Engineer: The target is a putative pre-16S rRNA nuclease from a Candidatus Saccharibacteria bacterium.

Target sequence: MLTTKTNLLAFDYGERRIGVAYAHASSRLAGPLTVLINNENIWNEILKLIETEEVGTIVVGLPRSLSGHDTDQTRSVRSFAATLKAKTKLTVVLQDEALTSRQAEAELRAKGKKFAQGDIDALAATYILEDYLKTLGNIHSMEKKA

Starting binder: MELTIDELYALFMALRDIALEIISKKNLGPDDKARIEYYRVKRMMARVALEIARREEEERRRQ

Analyst: All structures and binding effects discussed here are predicted, not measured.

Engineer: The first variant combines p.Phe12Tyr and p.Leu20Lys in the binder's first helix. Phe12 rests against target Leu29 and Ala30, and Leu20 against target Pro32 and Leu123. What happens?

Analyst: The modelled interface deteriorates sharply, and no reliable pose emerges. Both mutations bring polar groups to nonpolar contacts, which may be costly, but this variant cannot separate them. The starting design remains the reference.

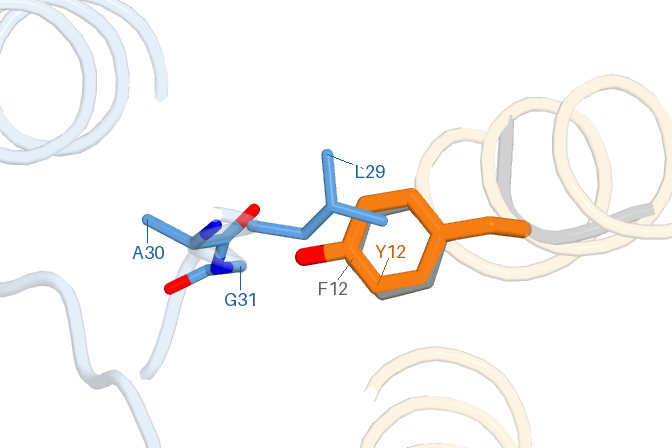
Binder p.Phe12Tyr overlaid on the reference pose near target Leu29, Ala30 and Gly31, with the old side chain gray, the new one orange and target residues blue. Throughout, dashed lines are the polar contacts of just the one model drawn; the text follows the consensus of the predictions, so the two can differ.

Engineer: What about p.Tyr39Phe with p.Ala46Lys, in the second helix? Tyr39 grazes target Glu53, and Ala46 has no lasting contact.

Analyst: The modelled interface is essentially unchanged, so neither is kept. Phe39 makes no consistent contact, while Lys46 packs against target His24 with no apparent net benefit.

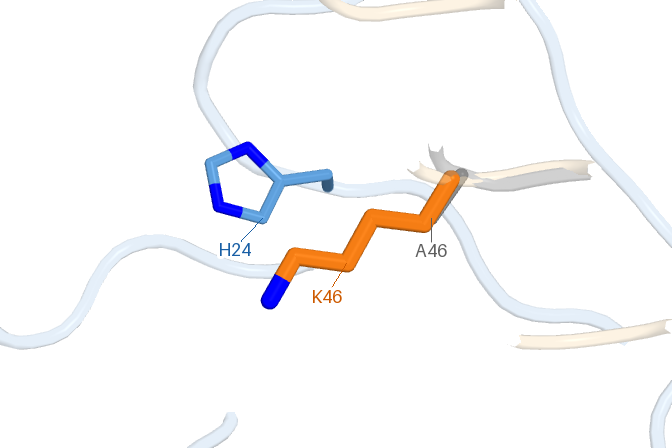
Binder p.Ala46Lys beside target His24.

Engineer: Binder Ile23 lies against target Pro32, Leu33 and Thr34. How does p.Ile23Phe fare?

Analyst: There is a large deterioration in the modelled interface, and the binder's placement becomes uncertain. Phenylalanine is still hydrophobic, so its bulky, flat ring is probably the wrong shape for this stretch of target strand.

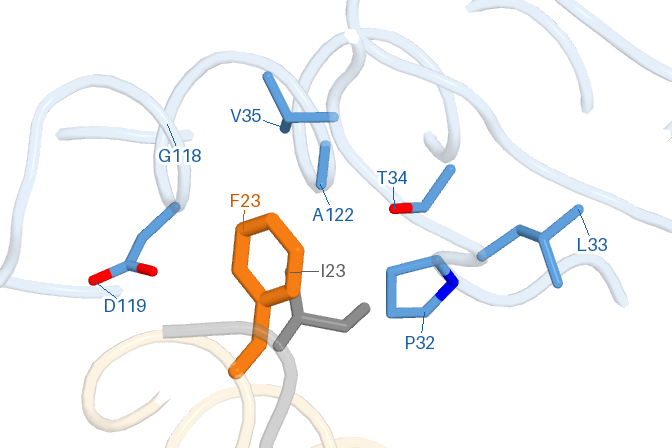
Binder p.Ile23Phe near target Pro32, Leu33, Thr34 and Val35.

Engineer: Suppose p.Phe12Tyr comes with p.Tyr38His. Phe12 covers target Leu29 and Ala30; Tyr38 packs against target Leu33 and hydrogen-bonds to the backbone of target Pro32.

Analyst: The modelled interface deteriorates, and both are dropped. Tyr12 keeps Leu29 and hydrogen-bonds to the target backbone at Ala30 and Gly31. His38 packs against Leu33 and bonds to its backbone instead of Pro32's. Binder Arg16 also loses its salt bridge to target Glu130. Either mutation could be responsible, but since Tyr12 permits a pose here, Lys20 looks the likelier problem in the first variant.

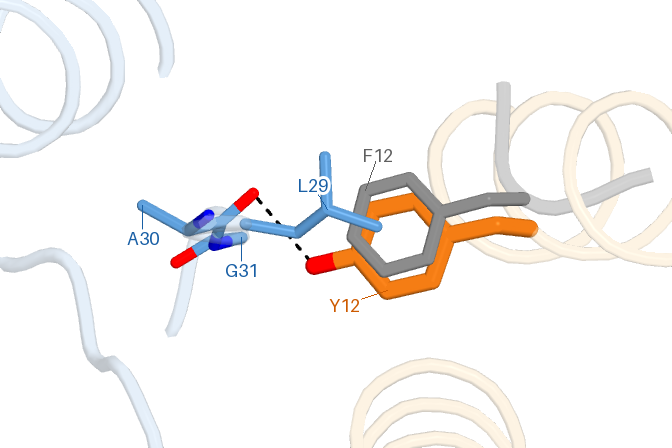
Binder p.Phe12Tyr with target Leu29, Ala30 and Gly31.

Engineer: And p.Leu20Gln alone, where the leucine meets target Pro32 and Leu123?

Analyst: The modelled interface deteriorates severely, leaving no dependable pose. Glutamine is uncharged and similar in size, which suggests that this site needs a nonpolar side chain.

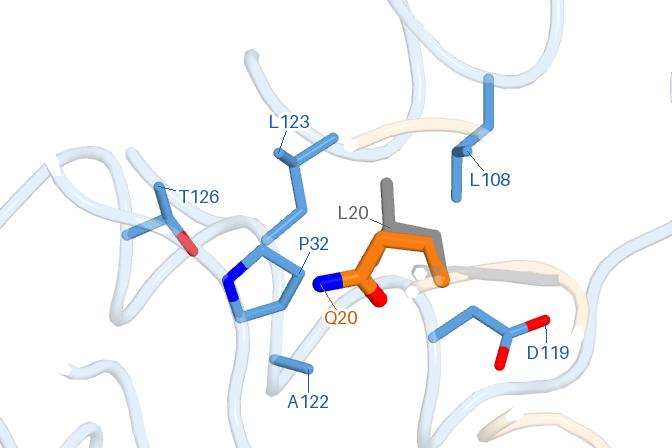
Binder p.Leu20Gln overlaid on the reference pose near target Pro32, Ala122 and Leu123.

Engineer: What does p.Phe12Ile do in place of the ring lying on target Leu29 and Ala30?

Analyst: It makes the modelled interface deteriorate greatly, with no trustworthy placement. A shorter, branched side chain may fail to cover this target loop as an aromatic ring does.

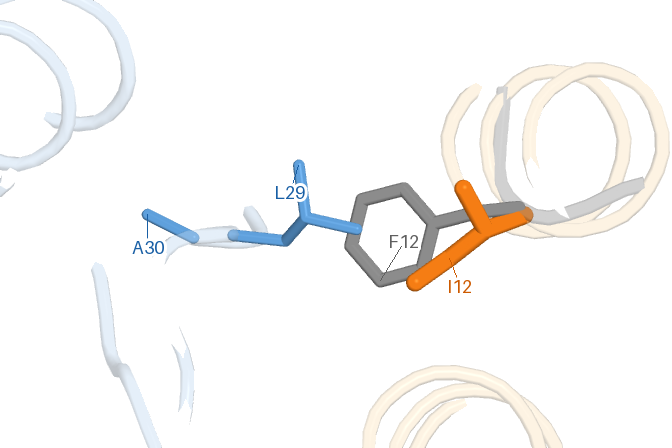
Binder p.Phe12Ile overlaid on the reference pose beside target Leu29 and Ala30.

Engineer: Binder Arg16 packs against target Pro32 and forms salt bridges with target Glu107 and Glu130, though it sits near the like charge of target Lys111. What about p.Arg16His?

Analyst: Here the modelled interface deteriorates sharply, and the pose is unresolved. Histidine is shorter and mostly neutral, so it probably cannot bridge those glutamates.

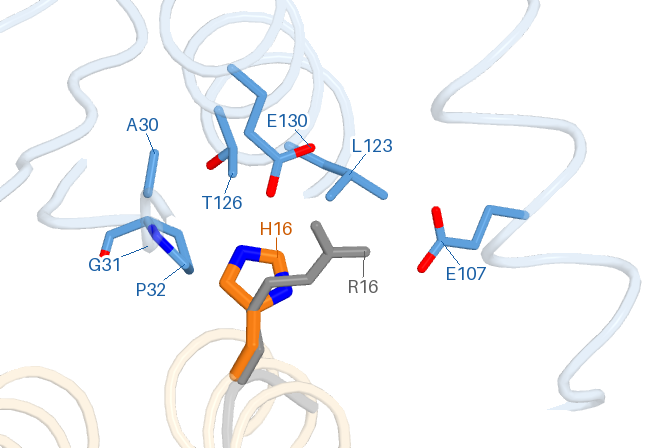
Binder p.Arg16His overlaid on the reference pose near target Pro32, Glu107 and Glu130.

Engineer: Take p.Phe12Glu with p.Ala49Lys. Both original residues touch target Leu29, and Phe12 also touches target Ala30.

Analyst: The modelled interface deteriorates heavily, without a credible pose. Placing charges around a hydrophobic leucine is plausibly unfavorable, though the blame cannot be divided.

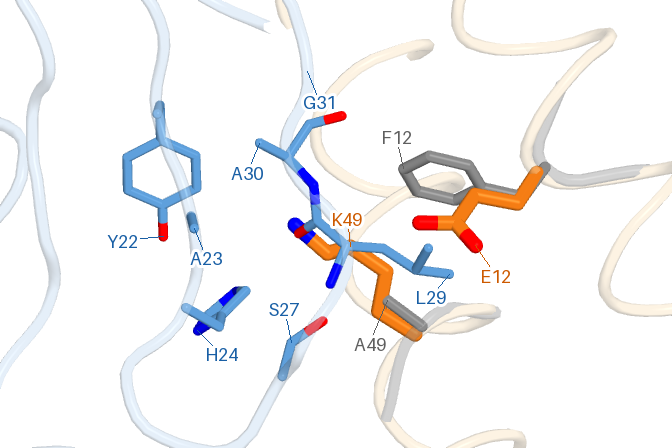
Binder p.Phe12Glu and p.Ala49Lys overlaid on the reference pose around target Leu29 and Ala30.

Engineer: Binder Asp17 packs against target Lys111 and forms a salt bridge with it, but lies near negatively charged target Glu107. How does p.Asp17Trp compare?

Analyst: The modelled interface holds about level, so the reference stands. Trp17 lies against target Glu107, Leu108 and Lys111. Binder Arg16 gives up its Glu107 salt bridge, but gains packing with target Gly31 and Thr126 and a hydrogen bond to target Ala30's backbone. The new contacts may roughly offset the lost charge pairs.

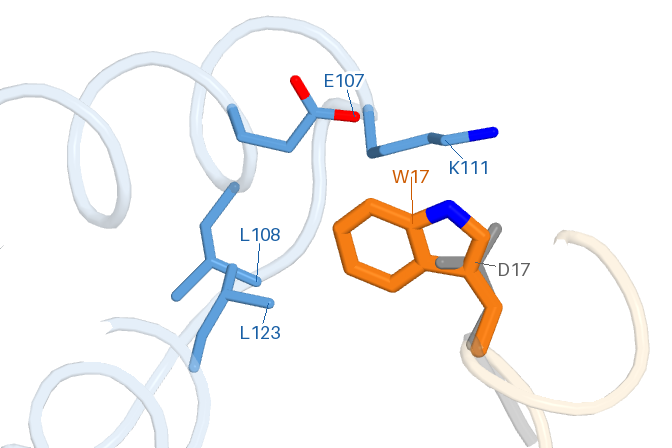
Binder p.Asp17Trp with target Glu107, Leu108 and Lys111.

Engineer: What about p.Tyr38Leu, replacing the residue that packs against target Leu33 and bonds to target Pro32's backbone?

Analyst: The modelled interface deteriorates. Leu38 only brushes target Leu33 and Thr34. Binder Met45 picks up target Gly31, and binder Ser24 adds a backbone hydrogen bond with target Asp119, but these apparently cannot replace tyrosine's reach and hydroxyl.

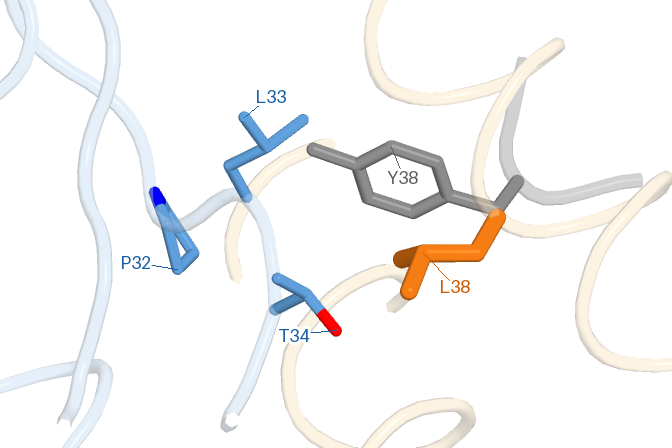
Binder p.Tyr38Leu near target Pro32, Leu33 and Thr34.

Engineer: Now p.Tyr39Arg with p.Lys42Ile. Tyr39 skims target Glu53, while Lys42 forms a salt bridge with it and packs against target Tyr22 and Leu33.

Analyst: The deterioration of the modelled interface is large. Arg39 takes over the salt bridge, and Ile42 retains only Leu33. Binder Tyr38 gains a hydrogen bond to Leu33's backbone, but binder Ser24 loses its bond to target Asp119. Pairing with Glu53 seems insufficient in itself; the lost Tyr22 packing may matter, though neither mutation is isolated.

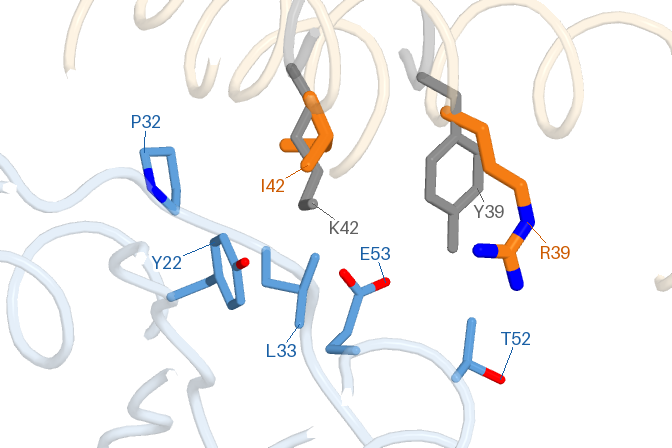
Binder p.Tyr39Arg and p.Lys42Ile near target Tyr22, Leu33 and Glu53.

Engineer: Neither Asn27 nor Arg35 of the binder touches the target consistently. What comes of p.Asn27Met with p.Arg35Gln?

Analyst: The modelled interface improves, and this variant becomes the reference. Met27 packs against target Val35, Gln35 makes no persistent contact, and binder Tyr38 gains a hydrogen bond to target Leu33's backbone. Added nonpolar packing is a plausible explanation, but the two mutations share the credit.

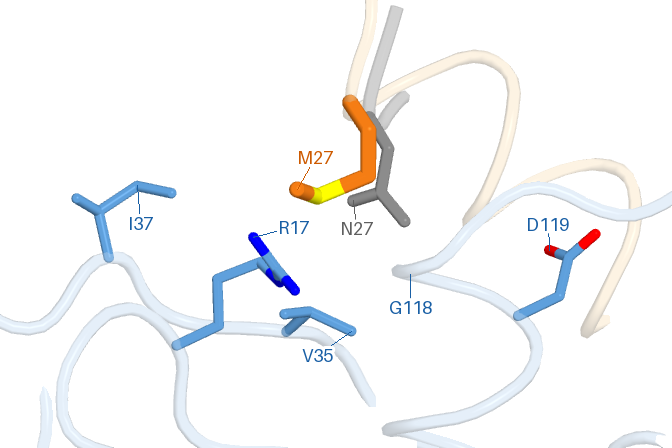
Binder p.Asn27Met near target Arg17, Val35 and Ile37.

Engineer: From there, consider p.Arg16Leu with p.Ala49Phe. Arg16 contacts target Pro32, Glu107 and Glu130, and Ala49 touches target Leu29.

Analyst: The modelled interface deteriorates drastically, with no settled pose. Leucine cannot form salt bridges, echoing the histidine result, and Phe49 may also crowd Leu29.

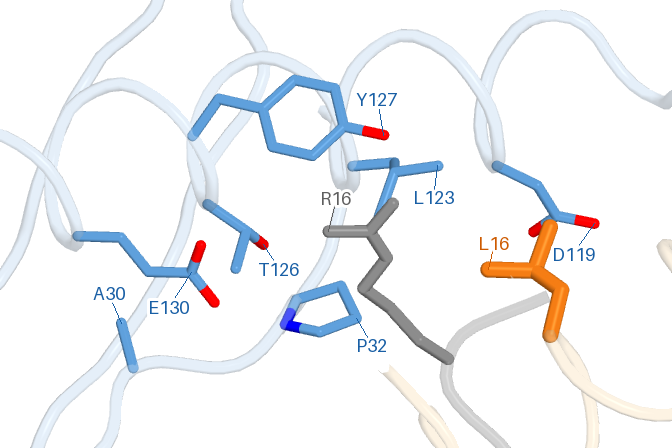
Binder p.Arg16Leu near target Pro32, Leu123 and Glu130.

Engineer: And p.Leu20Ala with p.Ile23Glu? In this reference, Leu20 meets target Pro32, Ala122 and Leu123, while Ile23 meets target Pro32, Leu33 and Thr34.

Analyst: A steep deterioration of the modelled interface follows, and the binder cannot be placed reliably. Alanine probably leaves a gap, while glutamate puts a charge into close packing. Either could suffice.

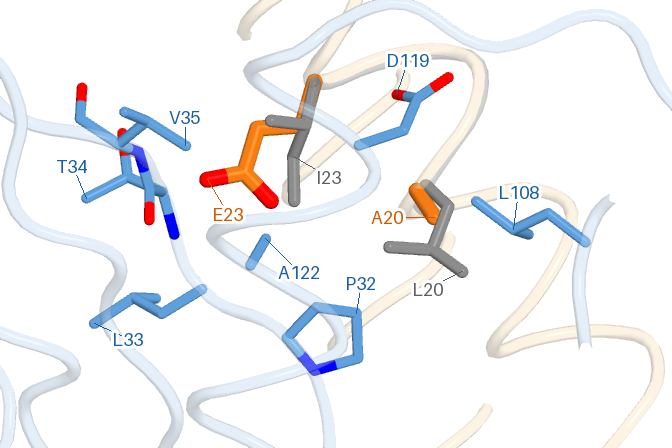
Binder p.Leu20Ala and p.Ile23Glu overlaid on the reference pose near target Pro32, Leu33, Thr34 and Ala122.

Engineer: Binder Ala46 now makes glancing contact with target Tyr22. What does p.Ala46Val do?

Analyst: It improves the modelled interface and joins the reference. Val46 packs against both Tyr22 and His24 of the target. A compact hydrophobic side chain seems to fill the space by these rings, whereas the earlier long, charged lysine packed only against His24.

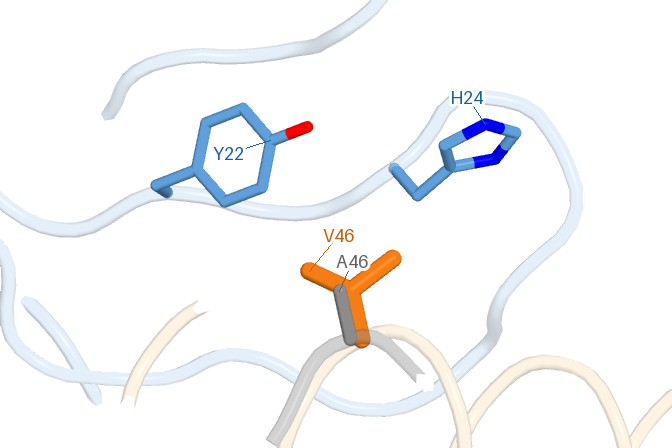
Binder p.Ala46Val with target Tyr22 and His24.

Engineer: What about p.Lys42His, given the lysine's packing against target Tyr22 and Leu33 and its salt bridge with target Glu53?

Analyst: The modelled interface deteriorates, so lysine stays. His42 packs against the same residues and hydrogen-bonds to Glu53, and binder Ile23 gains contact with target Val35. A hydrogen bond is probably a poorer substitute for the charge pair.

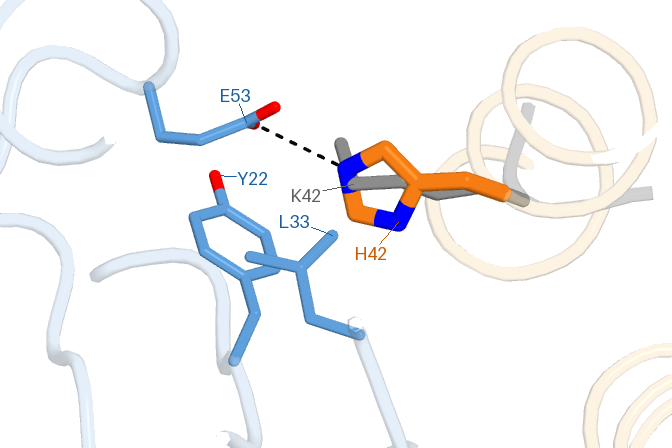
Binder p.Lys42His with target Tyr22, Leu33 and Glu53.

Engineer: Binder Leu50 rests on target His24 and Ser26. How does p.Leu50Lys fare?

Analyst: With it, the modelled interface deteriorates. Lys50 only grazes Ser26, so lost packing likely contributes. Further away, the binder loses Arg16's salt bridge to target Glu107, Glu21's to target Lys113, and Asp17's packing against target Lys111. The local contacts do not explain those distant changes.

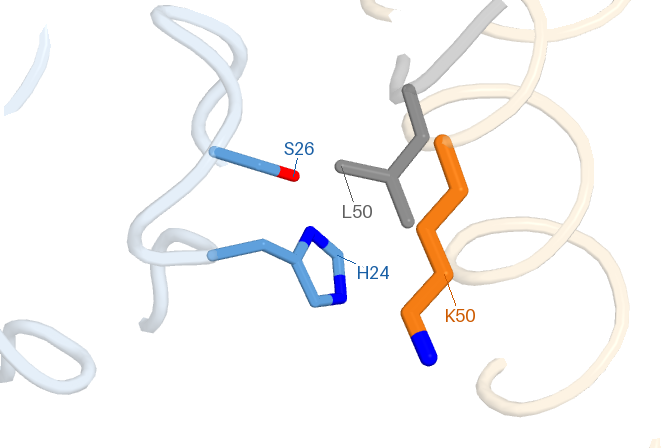
Binder p.Leu50Lys near target His24 and Ser26.

Engineer: Which design is best overall?

Analyst: The one carrying p.Asn27Met, p.Arg35Gln and p.Ala46Val. Its modelled interface is greatly improved over the start and is predicted with confidence.

Final binder: MELTIDELYALFMALRDIALEIISKKMLGPDDKAQIEYYRVKRMMVRVALEIARREEEERRRQ

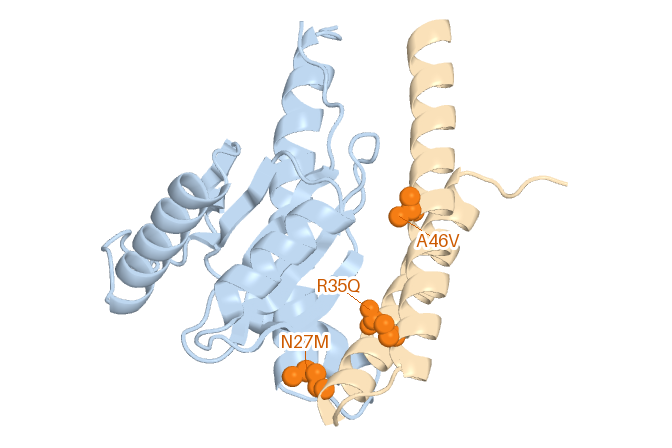
The final complex, with the target pale blue, the binder pale orange and side chains differing from the start as orange spheres.

Engineer: What does this target want from a binder?

Analyst: In the binder's first helix, the predictions favor an aromatic Phe12 over target Leu29 and Ala30, with aliphatic Leu20 and Ile23 around target Pro32. They also favor the long, positive Arg16 between target Glu107 and Glu130. Met27, introduced alongside Gln35, extends the packing to target Val35, while position 17 accepts aspartate or tryptophan.

In the second helix, they favor Tyr38 reaching the target backbone at Pro32, and Lys42 combining packing with a salt bridge to target Glu53. Compact Val46 suits target Tyr22 and His24, with nonpolar Leu50 alongside.

They argue against polar side chains at binder position 20, a bulky ring at 23, lysine at 50, and giving up the ring at 12 or the positive charges at 16 and 42. The predicted gains come from keeping that core and adding modest hydrophobic contacts where the binder scarcely reached the target.